The target was a toxin from Bifidobacteriaceae, possibly a single domain of it.

Target sequence: MDQYEEPIILPSALKHGVSENDILHAYRESRGPVYVNYDRDPPTIMYVGPGVSGAVWYEIGTARRRGFPQELIVHAMKARKGYLEKEGLK

Starting nanobody, numbered sequentially along the chain: QVQLVESGGGLVQAGGSLRLSCVVSGSVSTIDIVGWYRQAPGKQRELVAAIISSGKIYYVDSVKGRFTISKDNAKKTVYLQMNSLKPEDTADYFCNLLIDSGGIESVWGQGTQVTVSS

All structures and binding effects described here were predicted by computation, and none was measured.

## Round 1: A50->S + L98->H

In the starting binder, A50 of CDR2 packed against target F68, and L98 of CDR3 against target R65. The variant's predicted affinity was far lower than that of the parent sequence. No reliable pose emerged. Both substitutions put polar groups where nonpolar ones had packed, and either could have been responsible.

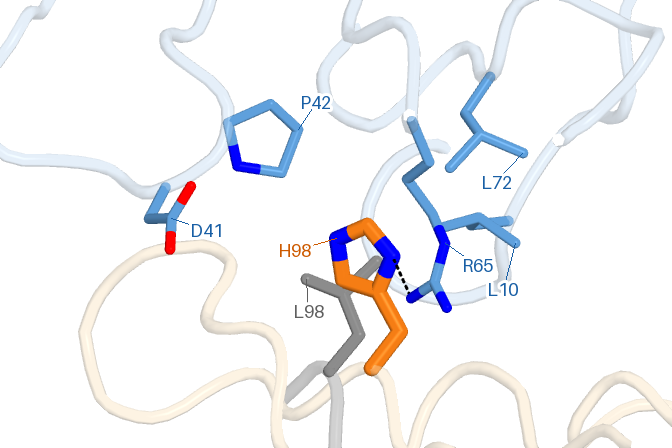
L98->H near target R65 and L72, with the old side chain gray, the new one orange and target residues blue. The close-ups each come from a single predicted structure, whose polar contacts are dashed; the text goes by what most predictions agree on, which may be fewer bonds.

## Round 2: T30->L + Y58->R

T30 of CDR1 grazed target P11 and S12, while Y58 of CDR2 lay against target F68 and P69. Introduced into the binder, the pair compromised predicted affinity. The complex could not be modelled with confidence, though a flexible, charged arginine was plausibly a poor replacement for a ring beside two nonpolar residues.

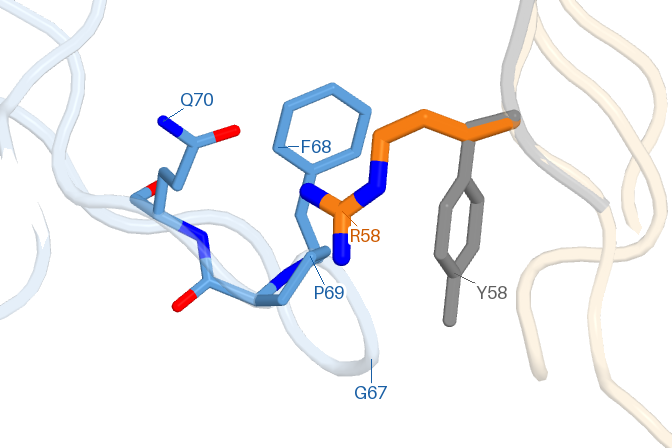
Y58->R near target F68 and P69, with the variant laid onto the parent's pose.

## Round 3: I33->V + G102->L + G103->W

I33 of CDR1 contacted target L10 and F68. In CDR3, the backbone of G102 hydrogen-bonded to target R40, which G103 only brushed. Together, the substitutions amounted to a large downgrade in predicted binding. The pose was uncertain, but replacing consecutive glycines with bulky residues may have restricted the loop.

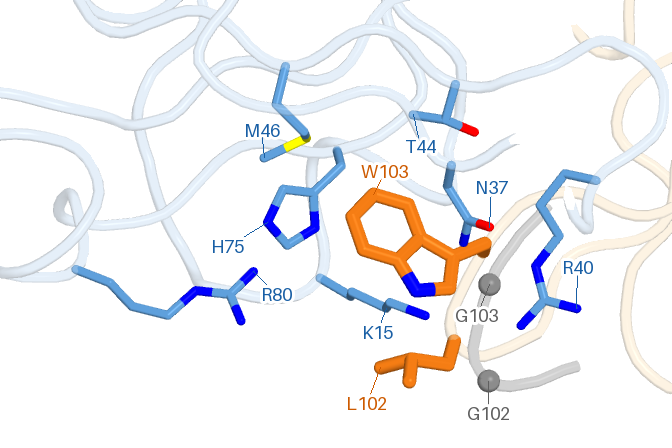
G102->L + G103->W near target K15, N37 and R40.

## Round 4: I33->S + I52->V + E105->D

Binder I33 rested on target L10 and F68, I52 of CDR2 on target I8, and E105 of CDR3 scarcely reached target D41. The variant was flagged as probably tighter in the model and became the parent sequence.

S33 traded nonpolar packing for a hydrogen bond to target R65. V52 kept I8 and added F68, D105 hydrogen-bonded to the backbone of D41, and binder I104 gained contact with target S12. Shorter side chains may have allowed a closer fit, although their contributions could not be separated.

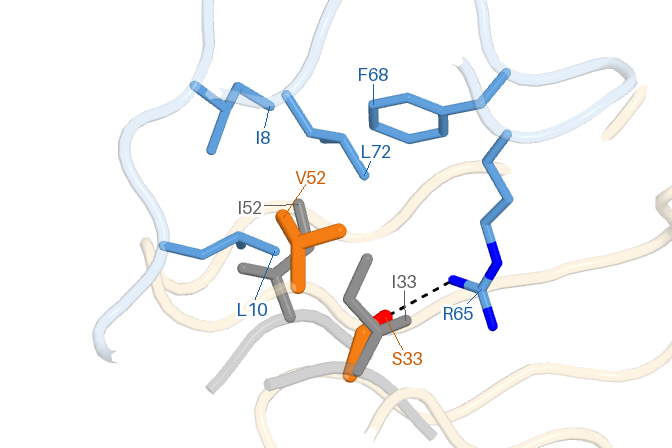
I33->S + I52->V among target I8, L10, R65 and F68.

## Round 5: D32->E + Y58->H

D32 of CDR1 packed on target L10 and P11 and hydrogen-bonded to both the side chain and backbone of target S12. Binder Y58 covered target F68 and P69 and now also bonded to the G67 backbone. Predicted affinity was higher than the parent's, and both substitutions were carried forward.

E32 kept the packing and the backbone bond, while H58 kept only the packing. Binder A50 regained contact with F68, and I104 left S12. With fewer hydrogen bonds at the substituted positions, the contacts did not readily explain the gain.

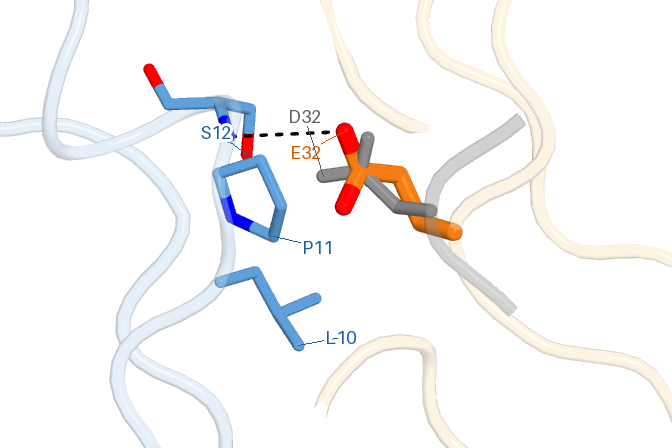
D32->E beside target L10, P11 and S12.

## Round 6: S33->A + H58->R

Binder S33 hydrogen-bonded to target R65, and H58 lay on target F68 and P69. With these substitutions, predicted affinity was severely compromised.

A33 made no stable contact. R58 retained F68 but exchanged P69 for a hydrogen bond to target Q70, which binder K56 ceased to make. Binder V52 also lost F68, and Y37 its bond to the target R66 backbone. Removing the hydroxyl and the ring probably disturbed neighbouring parts of the interface.

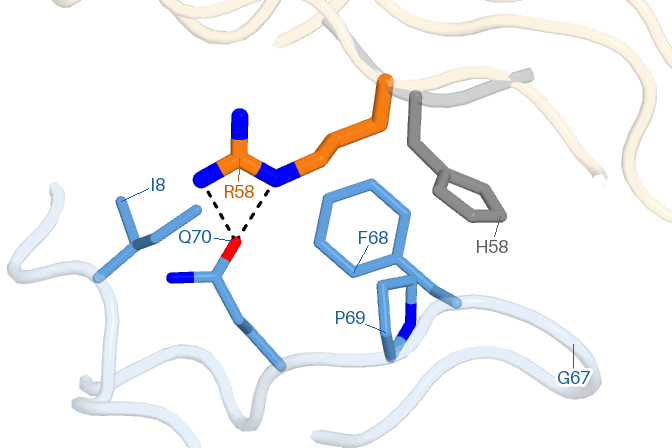
H58->R near target F68, P69 and Q70.

## Round 7: V34->P + D105->R

V34 of CDR1 lay at the fringe of target R65. Binder D105 now packed and formed a salt bridge with target R40, besides bonding to the D41 backbone. The pair represented a downgrade in predicted binding.

R105 still touched R40 but placed like charges together, a likely penalty. P34 remained peripheral, yet nearby E32 lost its contacts with target L10, P11 and S12, so proline may also have distorted CDR1.

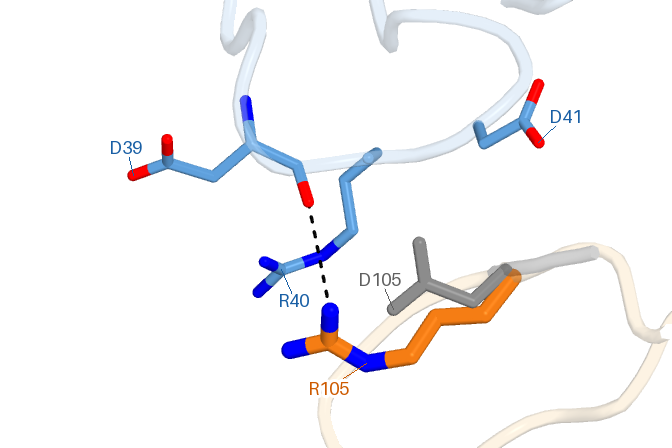
D105->R beside target D39, R40 and D41.

## Round 8: S33->V + G102->R

Binder S33 bonded to target R65 through its hydroxyl, and G102 to target R40 through its backbone. The model marked this variant as probably looser than the parent sequence.

V33 packed on target L10 but gave up the R65 bond, and binder Y37 lost its bond to the R66 backbone. R102 preserved the backbone interaction. The missing hydroxyl and the added positive charge near R40 were both plausible costs.

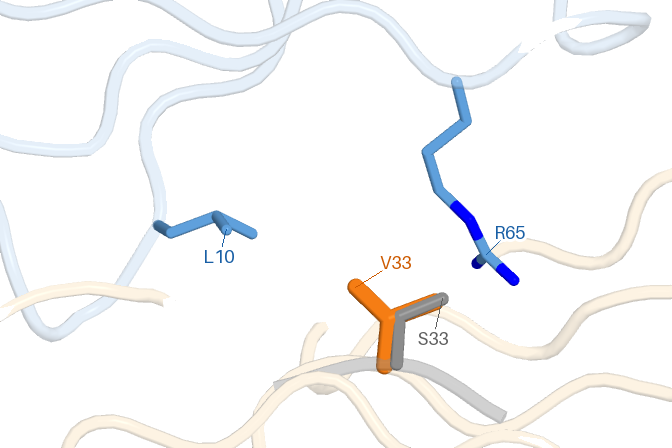
S33->V near target L10 and R65.

## Round 9: G35->L + S54->R

G35 of CDR1 had only marginal contact with target R65, as did S54 of CDR2 with target I8. The variant's predicted affinity was much lower.

L35 packed on R65, and R54 formed a salt bridge with target E20, but binder S33 and Y37 both lost their hydrogen bonds to R65. Leucine probably crowded the arginine away from its partners, at a cost the new salt bridge did not repay.

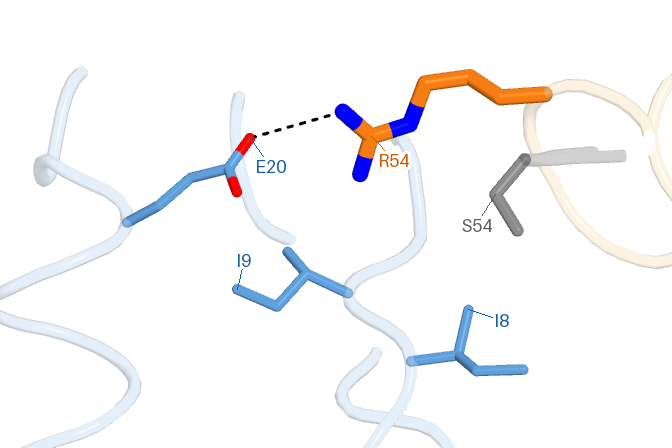
S54->R near target I8, I9 and E20.

## Round 10: S33->N + S101->H + S106->R

Binder S33 bonded to target R65, and S101 of CDR3 skimmed target R40. S106, in the same loop, packed on target D41 and made two hydrogen bonds to its backbone. Introduced together, the substitutions sharply reduced predicted affinity. No dependable pose was obtained, although larger residues may have fitted poorly where S33 and S106 had bonded.

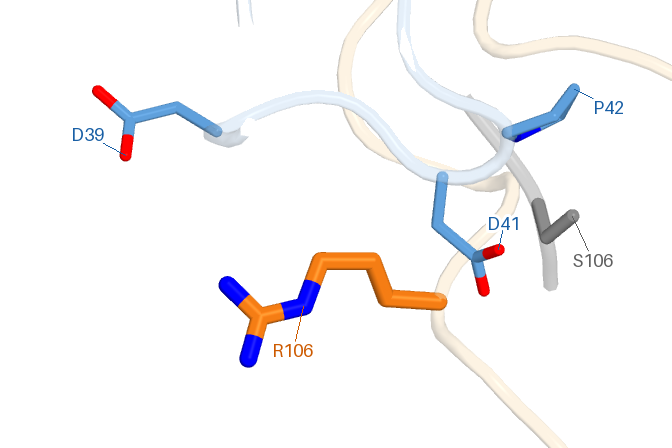
S106->R near target D39, D41 and P42, with the variant laid onto the parent's pose.

## Round 11: A50->F + L98->I + D105->Y

Binder A50 touched target F68, L98 lay against target R65, and D105 engaged target R40 and D41. This combination was a major downgrade in predicted binding. The binder could not be placed confidently. Tyrosine necessarily removed the charge pairing with R40, while phenylalanine and the differently branched isoleucine may have disrupted packing.

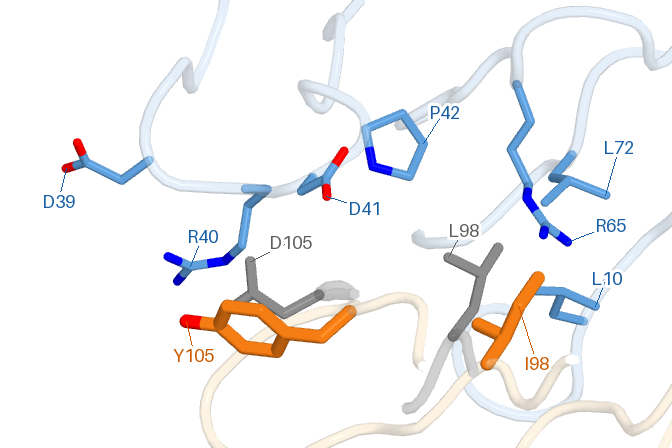
L98->I + D105->Y near target R40, D41 and R65.

## Round 12: G35->P + L97->F + S101->A

Binder G35 and L97 of CDR3 lay just within reach of target R65, and S101 of target R40. The variant was flagged as probably far looser in the model.

F97 and A101 stayed peripheral, whereas P35 pressed on R65 and binder Y37 lost its hydrogen bond to that residue. The same loss had accompanied L35, suggesting that glycine left room the arginine needed.

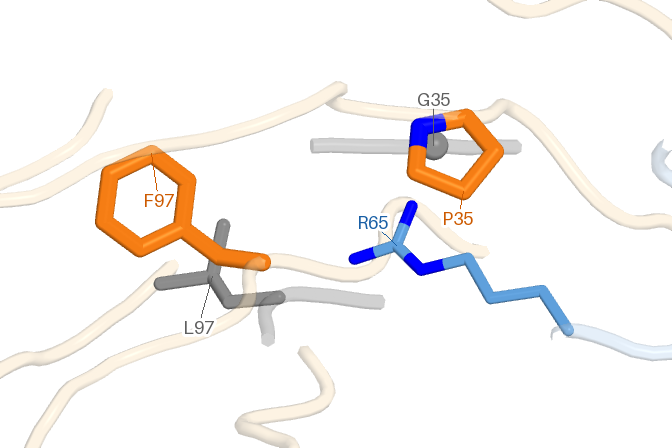
G35->P + L97->F near target R65.

## Round 13: G103->A + S106->D

Binder G103 brushed target R40, while S106 was paired with the backbone of target D41. Predicted affinity fell far below that of the parent sequence.

A103 made only faint contact with target N37, and D106 lost both bonds to D41. Binder E32 and S53 also came away from target P11. Repulsion between the two aspartates may have shifted the binder, though the loss of glycine could have contributed.

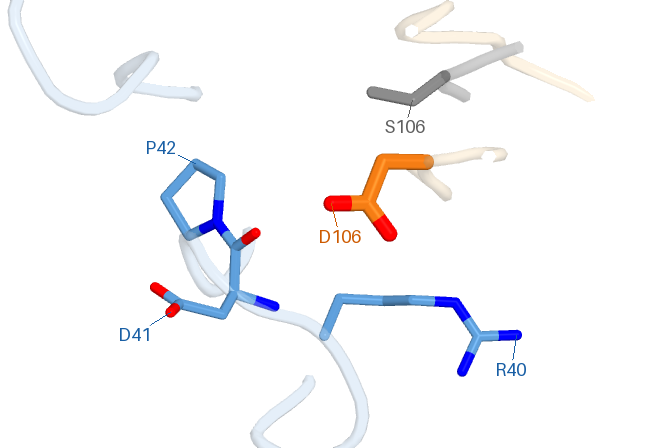
S106->D beside target R40, D41 and P42.

## Round 14: E32->Y + H58->N

Binder E32 packed on target L10 and P11 and bonded to the S12 backbone, while H58 contacted target F68 and P69. Once introduced, the pair greatly compromised predicted affinity.

Y32 packed on all three residues without the hydrogen bond. N58 retained both partners, but binder D105 no longer packed on target R40. The lost bond and the absence of a ring at 58 may have mattered, although these modest changes did not fully explain so large a decline.

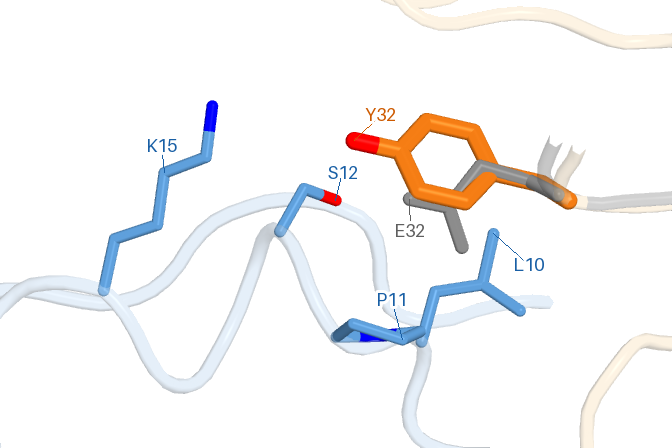
E32->Y near target L10, P11 and S12.

## Round 15: S33->T + D105->G

Binder S33 held target R65, and D105 held target R40 and the D41 backbone. The substitutions made for a steep downgrade in predicted binding.

T33 preserved the hydrogen bond, whereas G105 lost the salt bridge, packing and backbone bond. Binder K56 also left target I8. Removal of the aspartate was the more evident explanation, but threonine's extra methyl group could not be excluded.

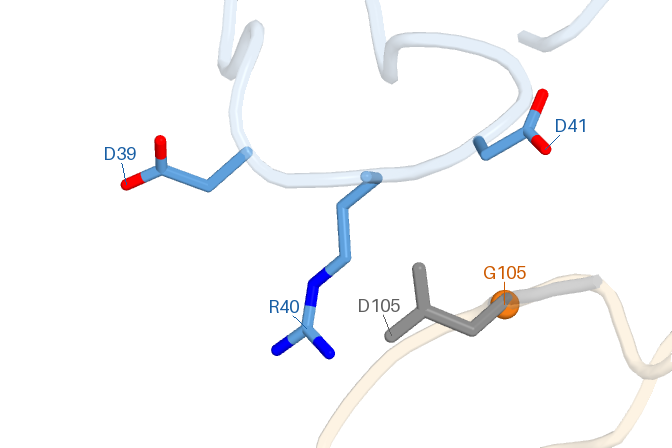
D105->G beside target D39, R40 and D41.

## Round 16: N96->I + D100->T

In CDR3, N96 hydrogen-bonded to target R65, while D100 touched target S12 and formed a salt bridge with K15. The model marked the variant as probably much looser, and gave no trustworthy pose. Isoleucine's side chain could not hydrogen-bond and threonine carried no charge, so two polar anchors were presumably lost at once.

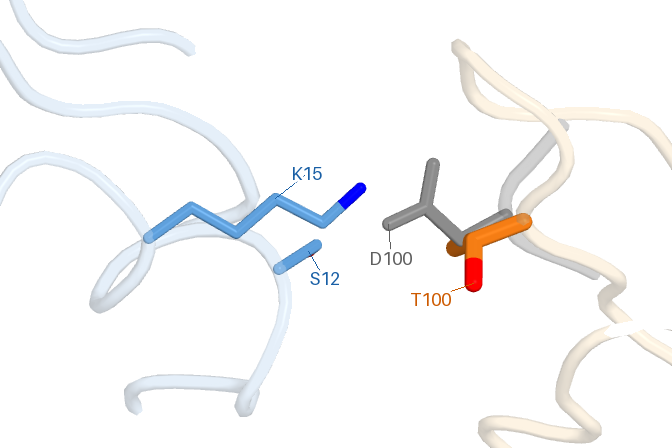
D100->T near target S12 and K15, with the variant laid onto the parent's pose.

## Round 17: V34->A + I104->V

Binder V34 had slight contact with target R65, and I104 of CDR3 packed on target V74. The variant's predicted affinity was higher, and it became the parent sequence.

A34 remained peripheral and V104 kept V74. Elsewhere, binder E32 gained packing and another hydrogen bond with target S12, and framework W108 bonded to target D41. Trimming one or both side chains may have let the loops settle more closely.

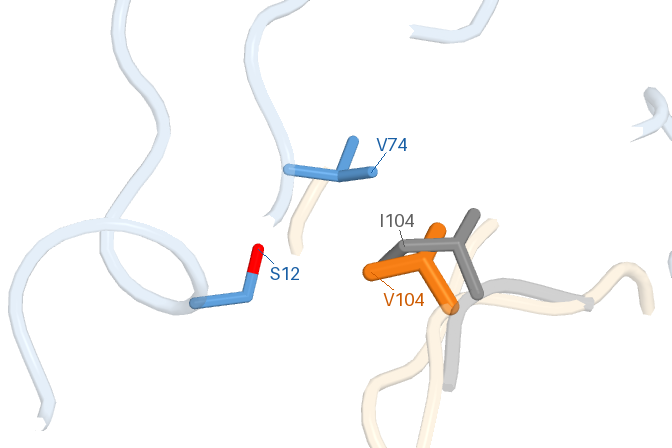
I104->V near target S12 and V74.

## Round 18: L97->I + G102->E

Binder L97 grazed target R65, and the G102 backbone bonded to target R40. With both substitutions introduced, predicted affinity was roughly conserved, and the parent sequence was retained.

I97 stayed marginal and E102 kept the backbone bond. Binder S101 gained a backbone bond to R40 and D100 packed on target K15, while E32 lost one bond to target S12. These small changes may have cancelled out, and position 102 evidently did not require glycine.

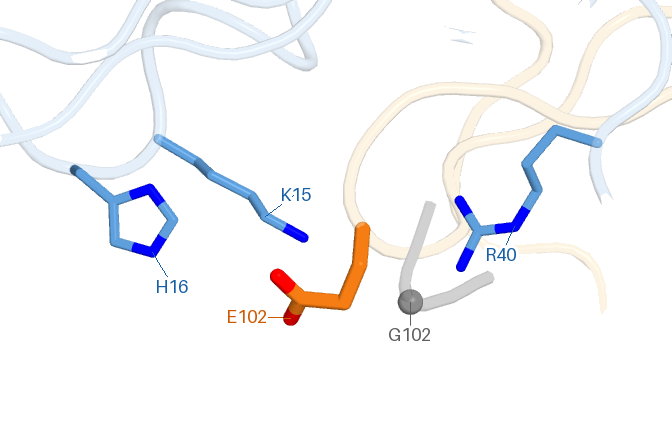
G102->E near target K15, H16 and R40.

## Round 19: N96->E + S106->Y

Binder N96 hydrogen-bonded to target R65, and S106 packed and bonded with target D41. The pair proved a large downgrade in predicted binding.

E96 formed a salt bridge with R65. Y106 kept the bond between backbones and spread onto target P42 and R65, but lacked serine's second bond. Binder W108 lost D41, and V52 lost target F68. The bulky ring, or a charge in an enclosed site, may have outweighed the added contacts.

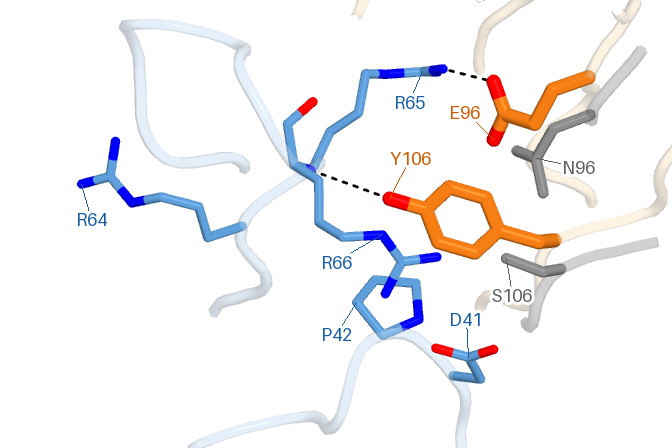
N96->E + S106->Y near target D41, P42 and R65.

## The resulting design and the target's preferences

The best design came from round 17 and carried D32->E + I33->S + V34->A + I52->V + Y58->H + I104->V + E105->D. It had a confidently modelled interface and was predicted to bind far better than the starting nanobody.

Final sequence: QVQLVESGGGLVQAGGSLRLSCVVSGSVSTIESAGWYRQAPGKQRELVAAIVSSGKIHYVDSVKGRFTISKDNAKKTVYLQMNSLKPEDTADYFCNLLIDSGGVDSVWGQGTQVTVSS

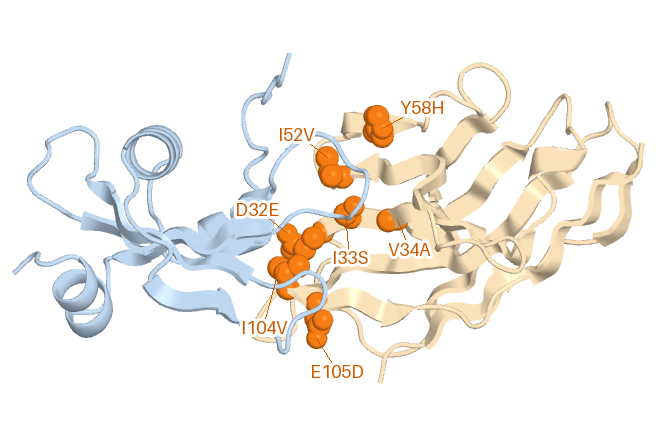
The final complex, with the target pale blue, the binder pale orange and side chains that differ from the start shown as orange spheres.

Because substitutions were always combined, preferences at single positions remained inferences. Around target R65, the predictions favored neutral hydrogen-bonding side chains at binder S33, Y37 and N96, packing from L98, and the space left by G35. At target R40 and D41, they favored a short acidic residue at 105 and a small serine at 106, supported by the G102 backbone and W108.

The target's nonpolar patch of I8, F68 and P69 was best matched by binder L47, compact residues at 50 and 52, and a ring at 58, with K56 pairing with target E5 alongside. Binder E32 suited target L10 to S12, acidic D100 complemented target K15, and V104 sufficed for target V74.

The predictions disfavored bulk at binder positions 35 and 106, arginine at 58, loss of the acid at 105, and an acid at 106 facing target D41. Overall, they favored modest, mostly size-reducing substitutions that preserved the polar network over new contacts gained at its expense.